# Side-chain swaps in a nanobody against a Trametes EF-hand protein

The target was an EF-hand domain-containing protein from the fungus Trametes, possibly one domain of it, and the binder was a 118-residue nanobody. All structures and binding outcomes here were computed, and none was measured in the laboratory.

Target sequence: MSFYLKHRNFKVMASIFKISTGDRHSIRWEDFVHTMSALGFRYSTNKGSQRTFKPRRSELKPNFRCHEERQLDAYRQDVIAPKLTAHFGWTASSFKLKQ

Starting nanobody: QVQLQESGGGLVQPGGSLRLSCIASGRTDDIIFTGWFRQVPGKERTFVSGINLRNGDTYYVNSVKGRFTISRDRAKNTVYLQMNSLKPEDTAVYYCAALDADTSDFYWGQGTQVTVSS

The two are predicted to dock like this:
């Protein structure tokens, strides 16, 4: 399944999954949350810095949890990418720029 | 608590093959995905391959597609990585990682060395 994302959100996923050479950049937490919302997730807070993303329309899919950071640097993105693959089956080919 | 034990690493010539195994024990009910990462000294761990334990879907980075095959034996709580057509750039410590669906955290094995050289 492919997601068609507006440029703002596409840049986030393109960075996380290294869709093209040079796509990697630091991501503001707010932009990550905005992109996850566009992908169909609700966002909620947990203890400390832990945050939960819940699919809006499916109790059958697991929640995704990660720690909030002001900026997601390259290392944190490399930690997050395989977690998103593990939870949702997302890869670089899952995301397309919406024209 | 989940423990992961890797095995199957070793020294092999370019073009050779190795099969890695990852045996999971402990509280495995919430583990939904098991995969392999590799690490070269001085660099970060990078994802290699993984398998969704609920539906059997498999994932590979481009550099290993067609050469590596991930599979599992549910009865033995074991995930395998068959590595064919090995290249010197595959040299790394390979870590098994299991994703806990509740916490979204990986449990890690101790790593097994794979060395490909002539």
């Amino acid at each position: 399944m492919s997601f068609y994302l507006k440029h703002r959100n596409f840049k986030v996923m393109a960075s996380i999954f290294k869709i093209s050479t040079g796509d990697r950049h630091s991501i503001r937490w707010e932009d990550f949350v905005h992109t996850m919302s566009a992908l169909g997730f609700r966002y909620s807070t947990n203890k400390g810095s832990q945050r939960t993303f819940k699919p809006r329309r499916s109790e059958l899919k697991p929640n995704f949890r990660c720690h909030e950071e002001r900026q997601l640097d390259a290392y944190r993105q490399d930690v997050i990418a395989p977690k998103l693959t593990a939870h949702f089956g997302w890869t670089a080919s899952s995301f397309k720029l919406k024209q | 608590q989940v423990q992961l034990q890797e095995s199957g690493g070793g020294l092999v010539q370019p073009g050779g093959s190795l099969r890695l195994s990852c045996i999971a024990s402990g509280r495995t009910d919430d583990i939904i995905f098991t995969g392999w990462f590799r690490q070269v000294p001085g660099k970060e761990r990078t994802f290699v391959s993984g398998i969704n334990l609920r539906n059997g879907d498999t994932y590979y980075v481009n550099s290993v597609k067609g050469r590596f095959t991930i599979s599992r034996d549910r009865a033995k709580n074991t995930v395998y990585l068959q590595m064919n057509s090995l290249k010197p750039e595959d040299t790394a410590v390979y870590y098994c990682a299991a994703l806990d669906a509740d916490t979204s955290d990986f449990y890690w094995g101790q790593g097994t060395q794979v060395t490909v050289s002539s």

Residues are numbered sequentially along each chain, without an antibody numbering scheme.

In the starting model, the nanobody lay against a helical stretch of the target. Its framework residues Phe37 and Phe47 rested on target Pro82, and Glu44 on Tyr75. Phe33 in CDR1 covered target Ala86, while Tyr59 in CDR2 met Thr85, Gly89 and Thr91. CDR3 supplied Leu99 and Phe106 for packing, along with Asp102, Ser104 and Asp105 for polar contacts to target Arg65, Lys83 and His87.

Each candidate was made from the best design so far and compared with it.

## F106E

Phe106 in CDR3 packed against target Pro82 and Lys83, and this swap replaced it with glutamate. The candidate was predicted to be a far weaker binder than the starting design.

No reliable bound structure emerged. Although glutamate can pair with lysine, this site probably needs a broad nonpolar face against the proline ring and the hydrocarbon part of the lysine.

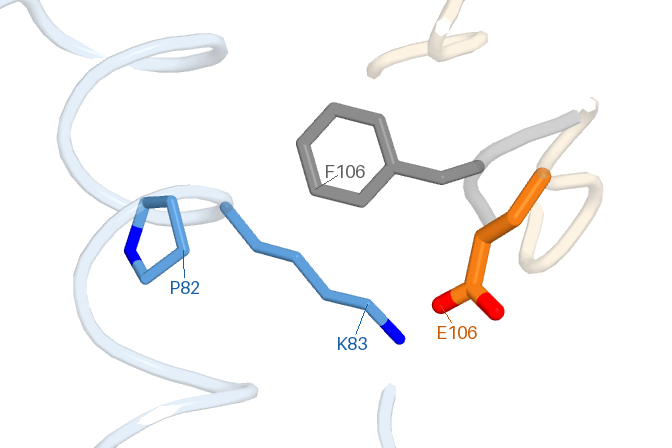
F106E overlaid on the earlier pose near target Pro82 and Lys83, with the old side chain gray, the new one orange and target residues blue. Throughout, dashed lines are the polar contacts of just the one model drawn; some don't hold up in repeat predictions, and the text doesn't count them.

## F33V/Y59S/S104Q

These swaps spanned all three CDRs. Phe33 had covered target Ala86, and Tyr59 had lain on Thr85, Gly89 and Thr91. Ser104 had packed against target Arg65 and His87 while hydrogen bonding to both and to Lys83. Together, the swaps were a large predicted setback.

The nanobody could not be placed with confidence. Losing aromatic surface and lengthening the serine could both have hurt, but their effects could not be separated.

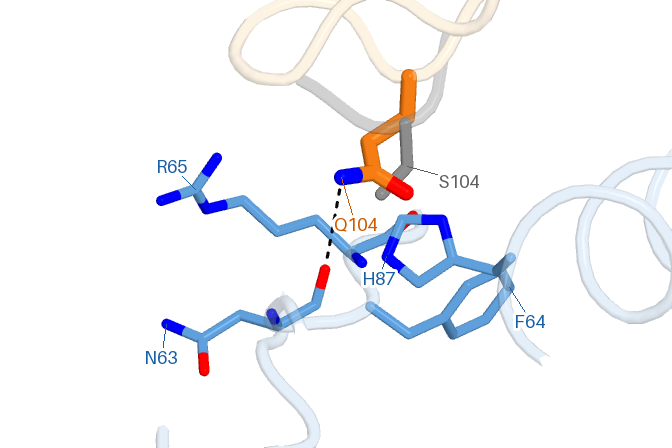
S104Q beside target Asn63, Phe64, Arg65 and His87.

## F33P

Here Phe33, the CDR1 ring over target Ala86, alone became proline. Following the swap, predicted binding was greatly reduced.

The model found no dependable pose. Proline has little reach and restricts the backbone, so it may have both uncovered the alanine and distorted CDR1.

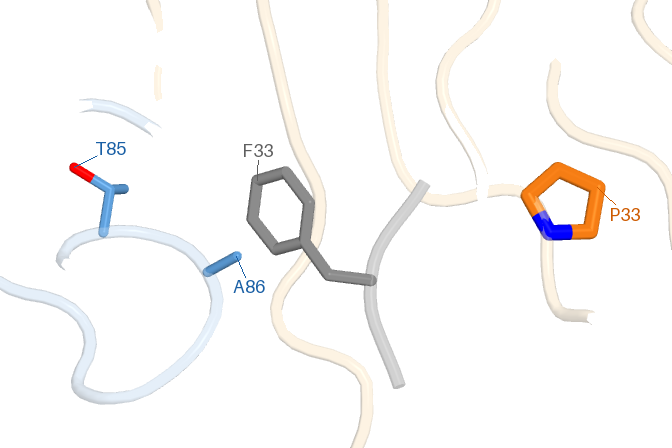
F33P overlaid on the earlier pose near target Thr85 and Ala86.

## F106W

Phe106, on target Pro82 and Lys83, was next exchanged for tryptophan. This candidate was predicted to bind more strongly and became the best design so far.

Trp106 kept the same partners. Its larger ring probably covered their nonpolar surfaces more fully, an explanation that also fitted the result with glutamate.

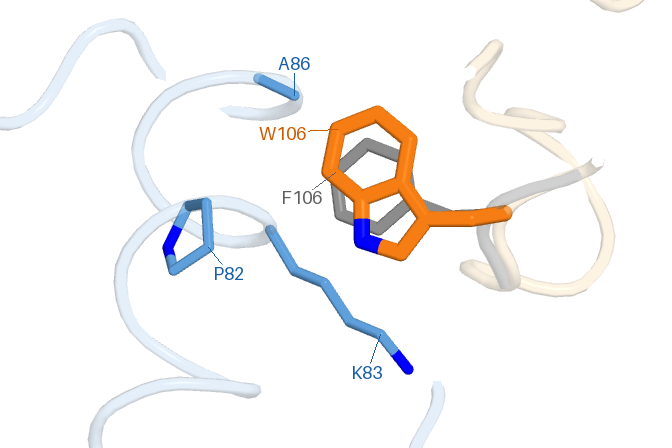
F106W beside target Pro82, Lys83 and Ala86.

## L99V

Leu99 in CDR3, which packed against target Ala86 and His87, was shortened to valine. In the prediction this was a major setback, and leucine stayed.

The bound arrangement became uncertain. Valine is also hydrophobic, but it branches close to the backbone and probably could not reach the target helix as leucine had.

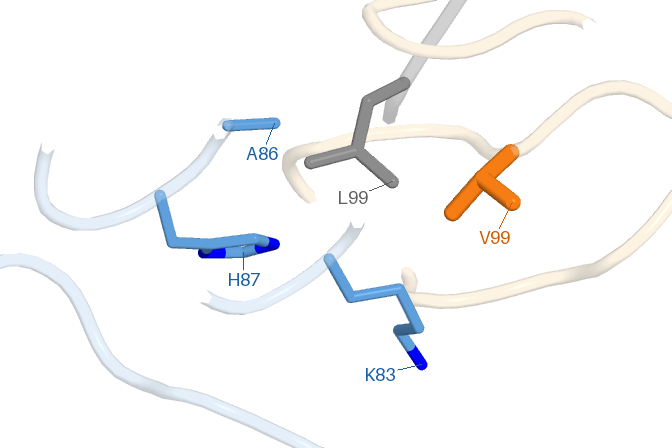
L99V beside target Lys83, Ala86 and His87.

## F33Y/L99W/T103P

This candidate enlarged Phe33 and Leu99, which shared target Ala86, with Leu99 also meeting His87. It also put proline at CDR3 position 103, where threonine had only grazed target Arg65. Computed binding fell sharply.

No convincing complex was obtained. Crowding around Ala86 or a stiffened CDR3 could have been responsible, and no single swap could be blamed.

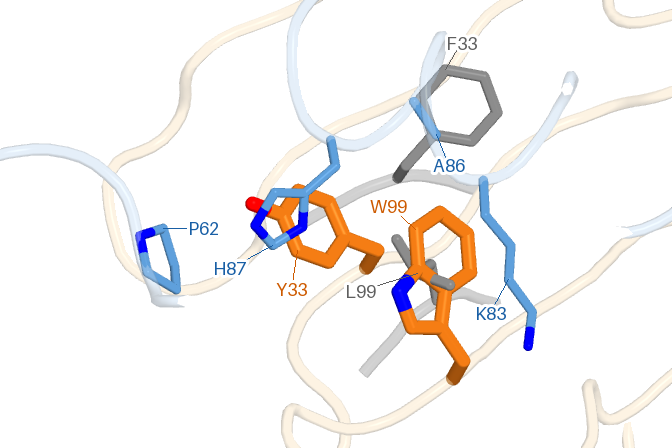
L99W and F33Y beside target Pro62, Lys83, Ala86 and His87.

## F33W

Phe33, the nanobody's aromatic contact with target Ala86, was enlarged to tryptophan. The resulting binder was predicted to be much weaker than the best design so far.

Its position on the target was unresolved. Since proline had also fared badly, position 33 seemed to require a close match of shape, with aromatic character alone insufficient.

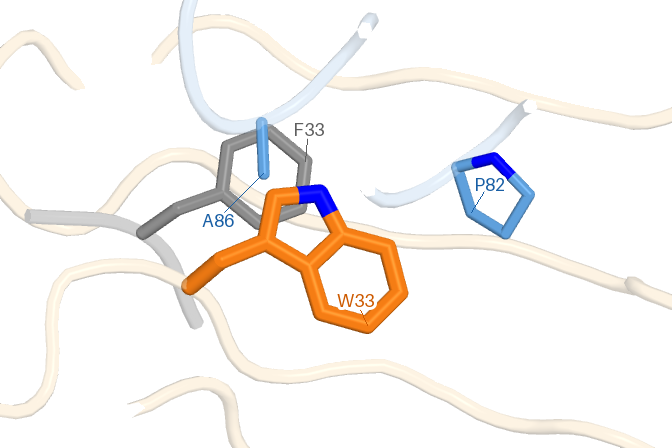
F33W beside target Pro82 and Ala86.

## R54D/D102M/S104N

Arg54 in CDR2 had only brushed target Pro62. Asp102 had formed a salt bridge and a backbone hydrogen bond with target Arg65, while Ser104 had sat among Phe64, Arg65, Lys83 and His87. Swapping all three amounted to a severe predicted setback.

The model gave no trustworthy pose. The swaps reversed one charge, removed another and enlarged a closely surrounded serine, any of which might have mattered.

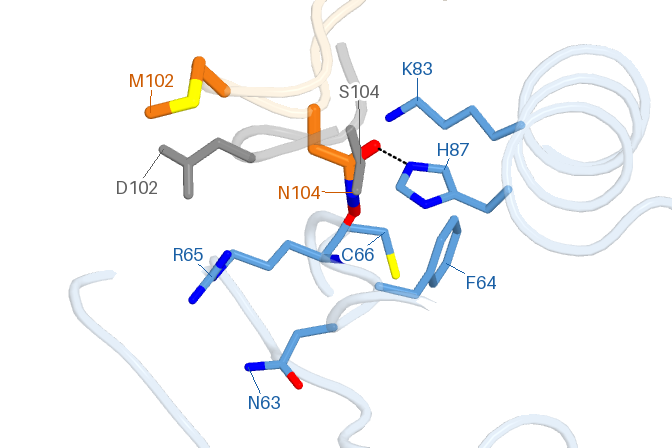
S104N and D102M beside target residues including Phe64, Arg65, Lys83 and His87.

## S104H

Ser104 alone was replaced by histidine. The serine had hydrogen bonded to target His87 and the backbone of Arg65, and through its own backbone to Lys83. After the swap, predicted binding was much reduced.

No pose was well supported. Histidine can form hydrogen bonds, but its ring probably could neither fit the space nor reproduce the geometry of a short hydroxyl side chain.

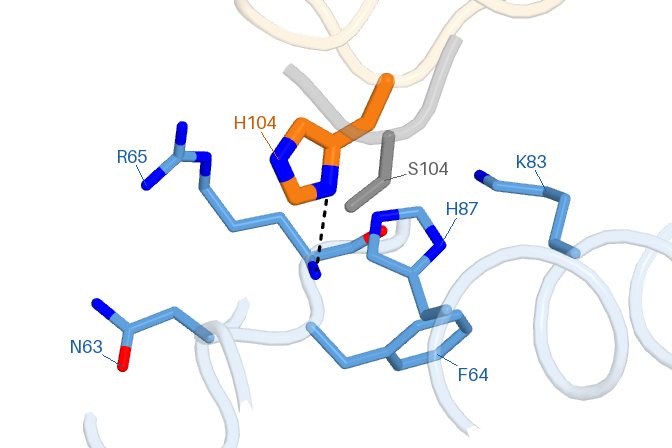
S104H beside target Asn63, Phe64, Arg65, Lys83 and His87.

## A101Q

Ala101 in CDR3, in only faint contact with target Asn63 and His87, became glutamine. The candidate was predicted to be the stronger binder, so A101Q joined F106W in the best design so far.

Gln101 made the same faint contacts, and the salt bridge from Asp102 to target Arg65 disappeared. The contacts did not explain the gain, though they suggested that this bridge was dispensable.

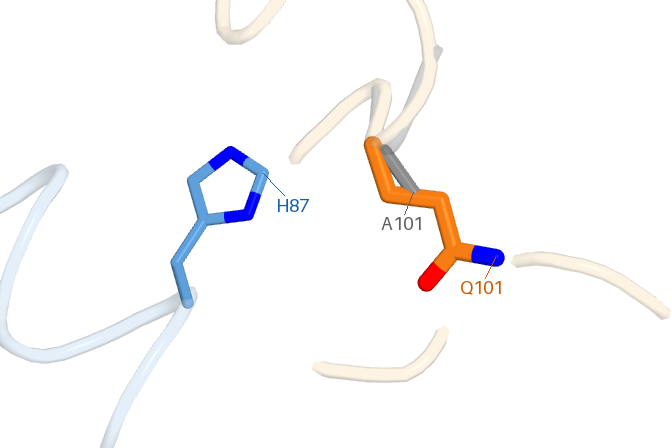
A101Q beside target His87.

## Y59H/L99A/D102E

Tyr59 had rested on target Thr85, Gly89 and Thr91, and Leu99 on Ala86 and His87. Asp102 still had its backbone hydrogen bond to target Arg65. The combined swaps were a large computed setback.

The nanobody adopted a different pose. His59 packed on target Ala74 and Tyr75 and hydrogen bonded to Asp78, Ala99 met Val79, and Glu102 skimmed Lys83 and His87. These new contacts apparently could not replace the original fit, although the swap behind the shift was not isolated.

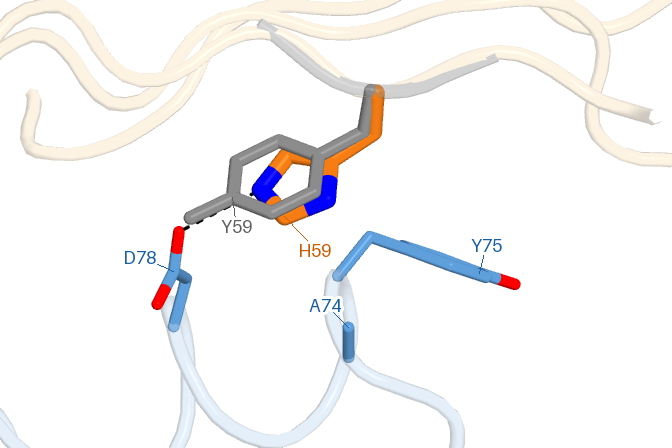
Y59H beside target Ala74, Tyr75 and Asp78, with the old binder overlaid on the new pose.

## W106F

Trp106, which by now touched target Ala86 as well as Pro82 and Lys83, was returned to phenylalanine. Following this swap, predicted binding was reduced, and tryptophan was retained.

Phe106 still met Pro82 and Lys83 but no longer reached Ala86. This supported the inference that the larger ring covers more of the helix.

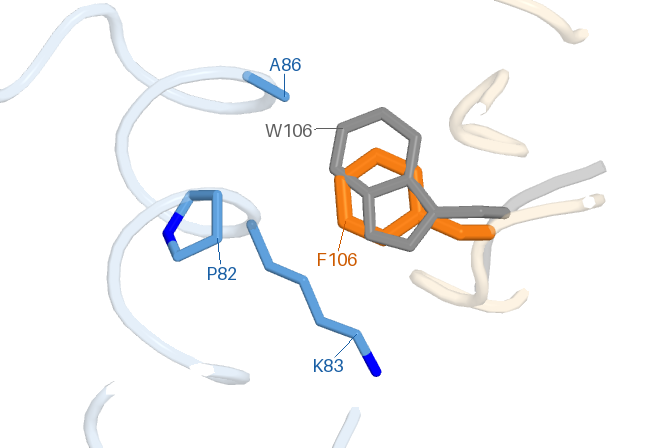
W106F beside target Pro82, Lys83 and Ala86.

## N52D/D57S/L99M

Asn52 and Asp57 in CDR2 had no persistent contact with the target, whereas Leu99 packed on target Ala86 and His87. The candidate carrying all three swaps was predicted to bind more strongly and became the best design so far.

Met99 kept leucine's partners and added target Lys83. Asp52 lightly touched Ala86, and Ser57 still made no lasting contact. Elsewhere on the nanobody, Ile32 gained packing on target His87, and Arg54 hydrogen bonded to the backbone of Ala86 and His87. Ser104 stopped packing on His87 but kept its hydrogen bond there.

Methionine's flexible reach may have helped, or the CDR2 swaps may have repositioned Arg54. The credit belonged to the set as a whole.

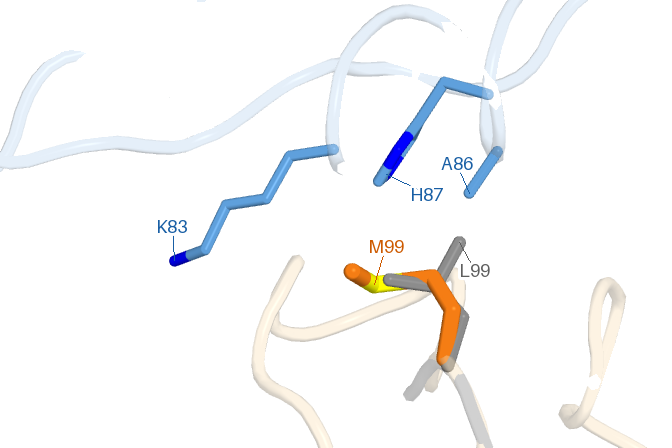
L99M beside target Lys83, Ala86 and His87.

## I32E

Ile32 in CDR1, now lying against target His87, became glutamate. The prediction marked this as a substantial setback.

The complex could no longer be modelled confidently. The swap probably traded useful nonpolar packing for a charge that was costly to shield from water.

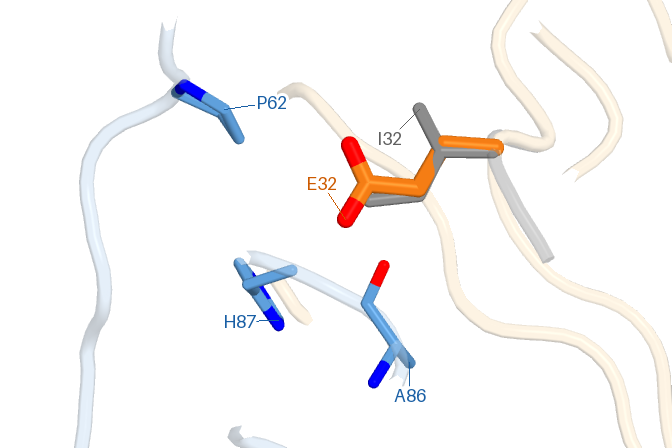
I32E overlaid on the earlier pose near target Pro62, Ala86 and His87.

## R54K

Arg54, hydrogen bonded to the backbone of target Ala86 and His87, was exchanged for lysine. With this swap, computed binding declined, and arginine stayed.

Lys54 held no consistent contact with the target. Positive charge alone was apparently insufficient, probably because arginine's longer reach and broad guanidinium group better suit neighboring backbone carbonyls.

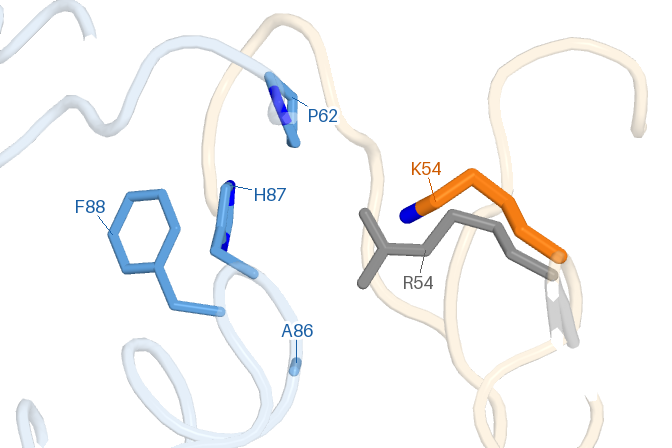
R54K beside target Pro62, Ala86, His87 and Phe88.

## M99K/S104T/D105I

All three swaps fell in CDR3. Met99 had packed on target Lys83, Ala86 and His87, Ser104 had hydrogen bonded to Arg65, Lys83 and His87, and Asp105 had formed a salt bridge with Lys83. This candidate was predicted to be a far weaker binder.

No credible pose remained. Adding a positive charge near target Lys83 while removing its acidic partner was plausibly unfavorable, and threonine may have crowded the serine's site. The individual effects were unknown.

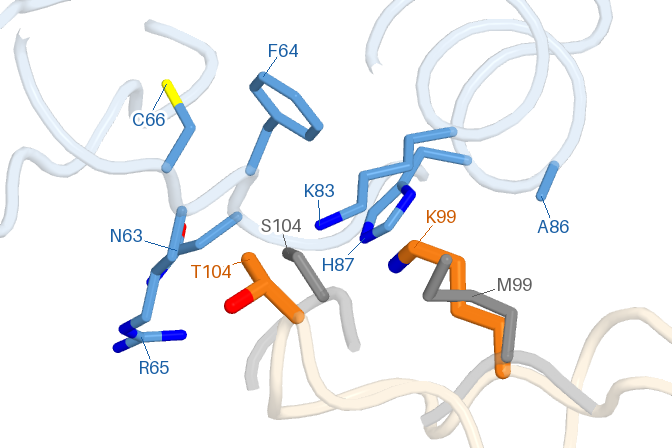
S104T and M99K overlaid on the earlier pose near target residues including Arg65, Lys83, Ala86 and His87.

## S104G

Glycine replaced Ser104, which had packed on target Phe64 and Arg65 and hydrogen bonded to Arg65, Lys83 and His87. The outcome was a large predicted setback.

Gly104 kept only the backbone hydrogen bond to Lys83, and Ile32 lost its packing on target His87. Small size was therefore not enough. Taken with the larger replacements, this suggested that position 104 needs both serine's compactness and its hydroxyl.

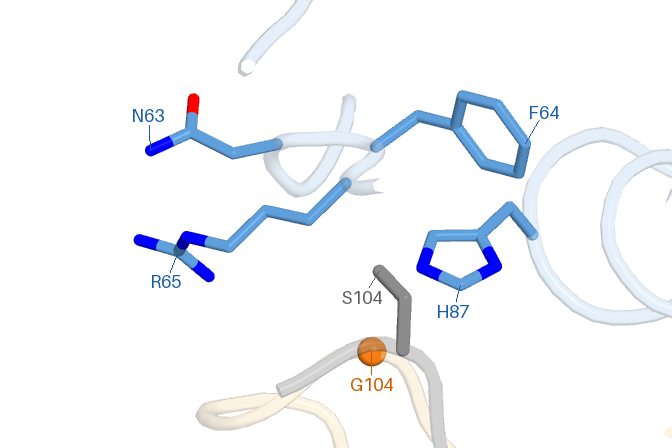
S104G beside target Asn63, Phe64, Arg65 and His87.

## The final design and what the target favors

The best design overall carried N52D/D57S/L99M/A101Q/F106W. It was predicted to bind far better than the starting nanobody, with a confidently modelled interface.

Final sequence: QVQLQESGGGLVQPGGSLRLSCIASGRTDDIIFTGWFRQVPGKERTFVSGIDLRNGSTYYVNSVKGRFTISRDRAKNTVYLQMNSLKPEDTAVYYCAAMDQDTSDWYWGQGTQVTVSS

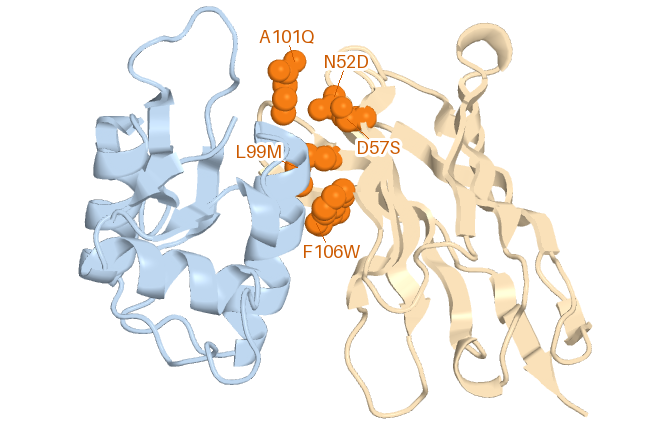
The whole final complex, with the target pale blue, the nanobody pale orange and side chains that differ from the start shown as orange spheres.

The predictions favored close-fitting nonpolar cover over target Pro82, Lys83, Ala86 and His87. On the nanobody, that meant tryptophan at 106, phenylalanine at 33, isoleucine at 32 and methionine or leucine at 99. Extra bulk helped at 106 but was disfavored at 33.

They also favored precisely placed polar groups: Ser104 linking target Arg65 and His87, and Arg54 reaching the backbone of Ala86 and His87. Gln101 was preferred to alanine for no evident reason, while Asp52 and Ser57 were supported only together with Met99. Asp105 paired with target Lys83 and Tyr59 covered Thr85, Gly89 and Thr91, but neither was swapped alone. The framework contacts from Phe37, Glu44 and Phe47 were never varied.

The predictions argued against glutamate at packing positions 32 and 106, a shorter side chain at 99, lysine at 54, and any of the tested replacements for Phe33 or Ser104.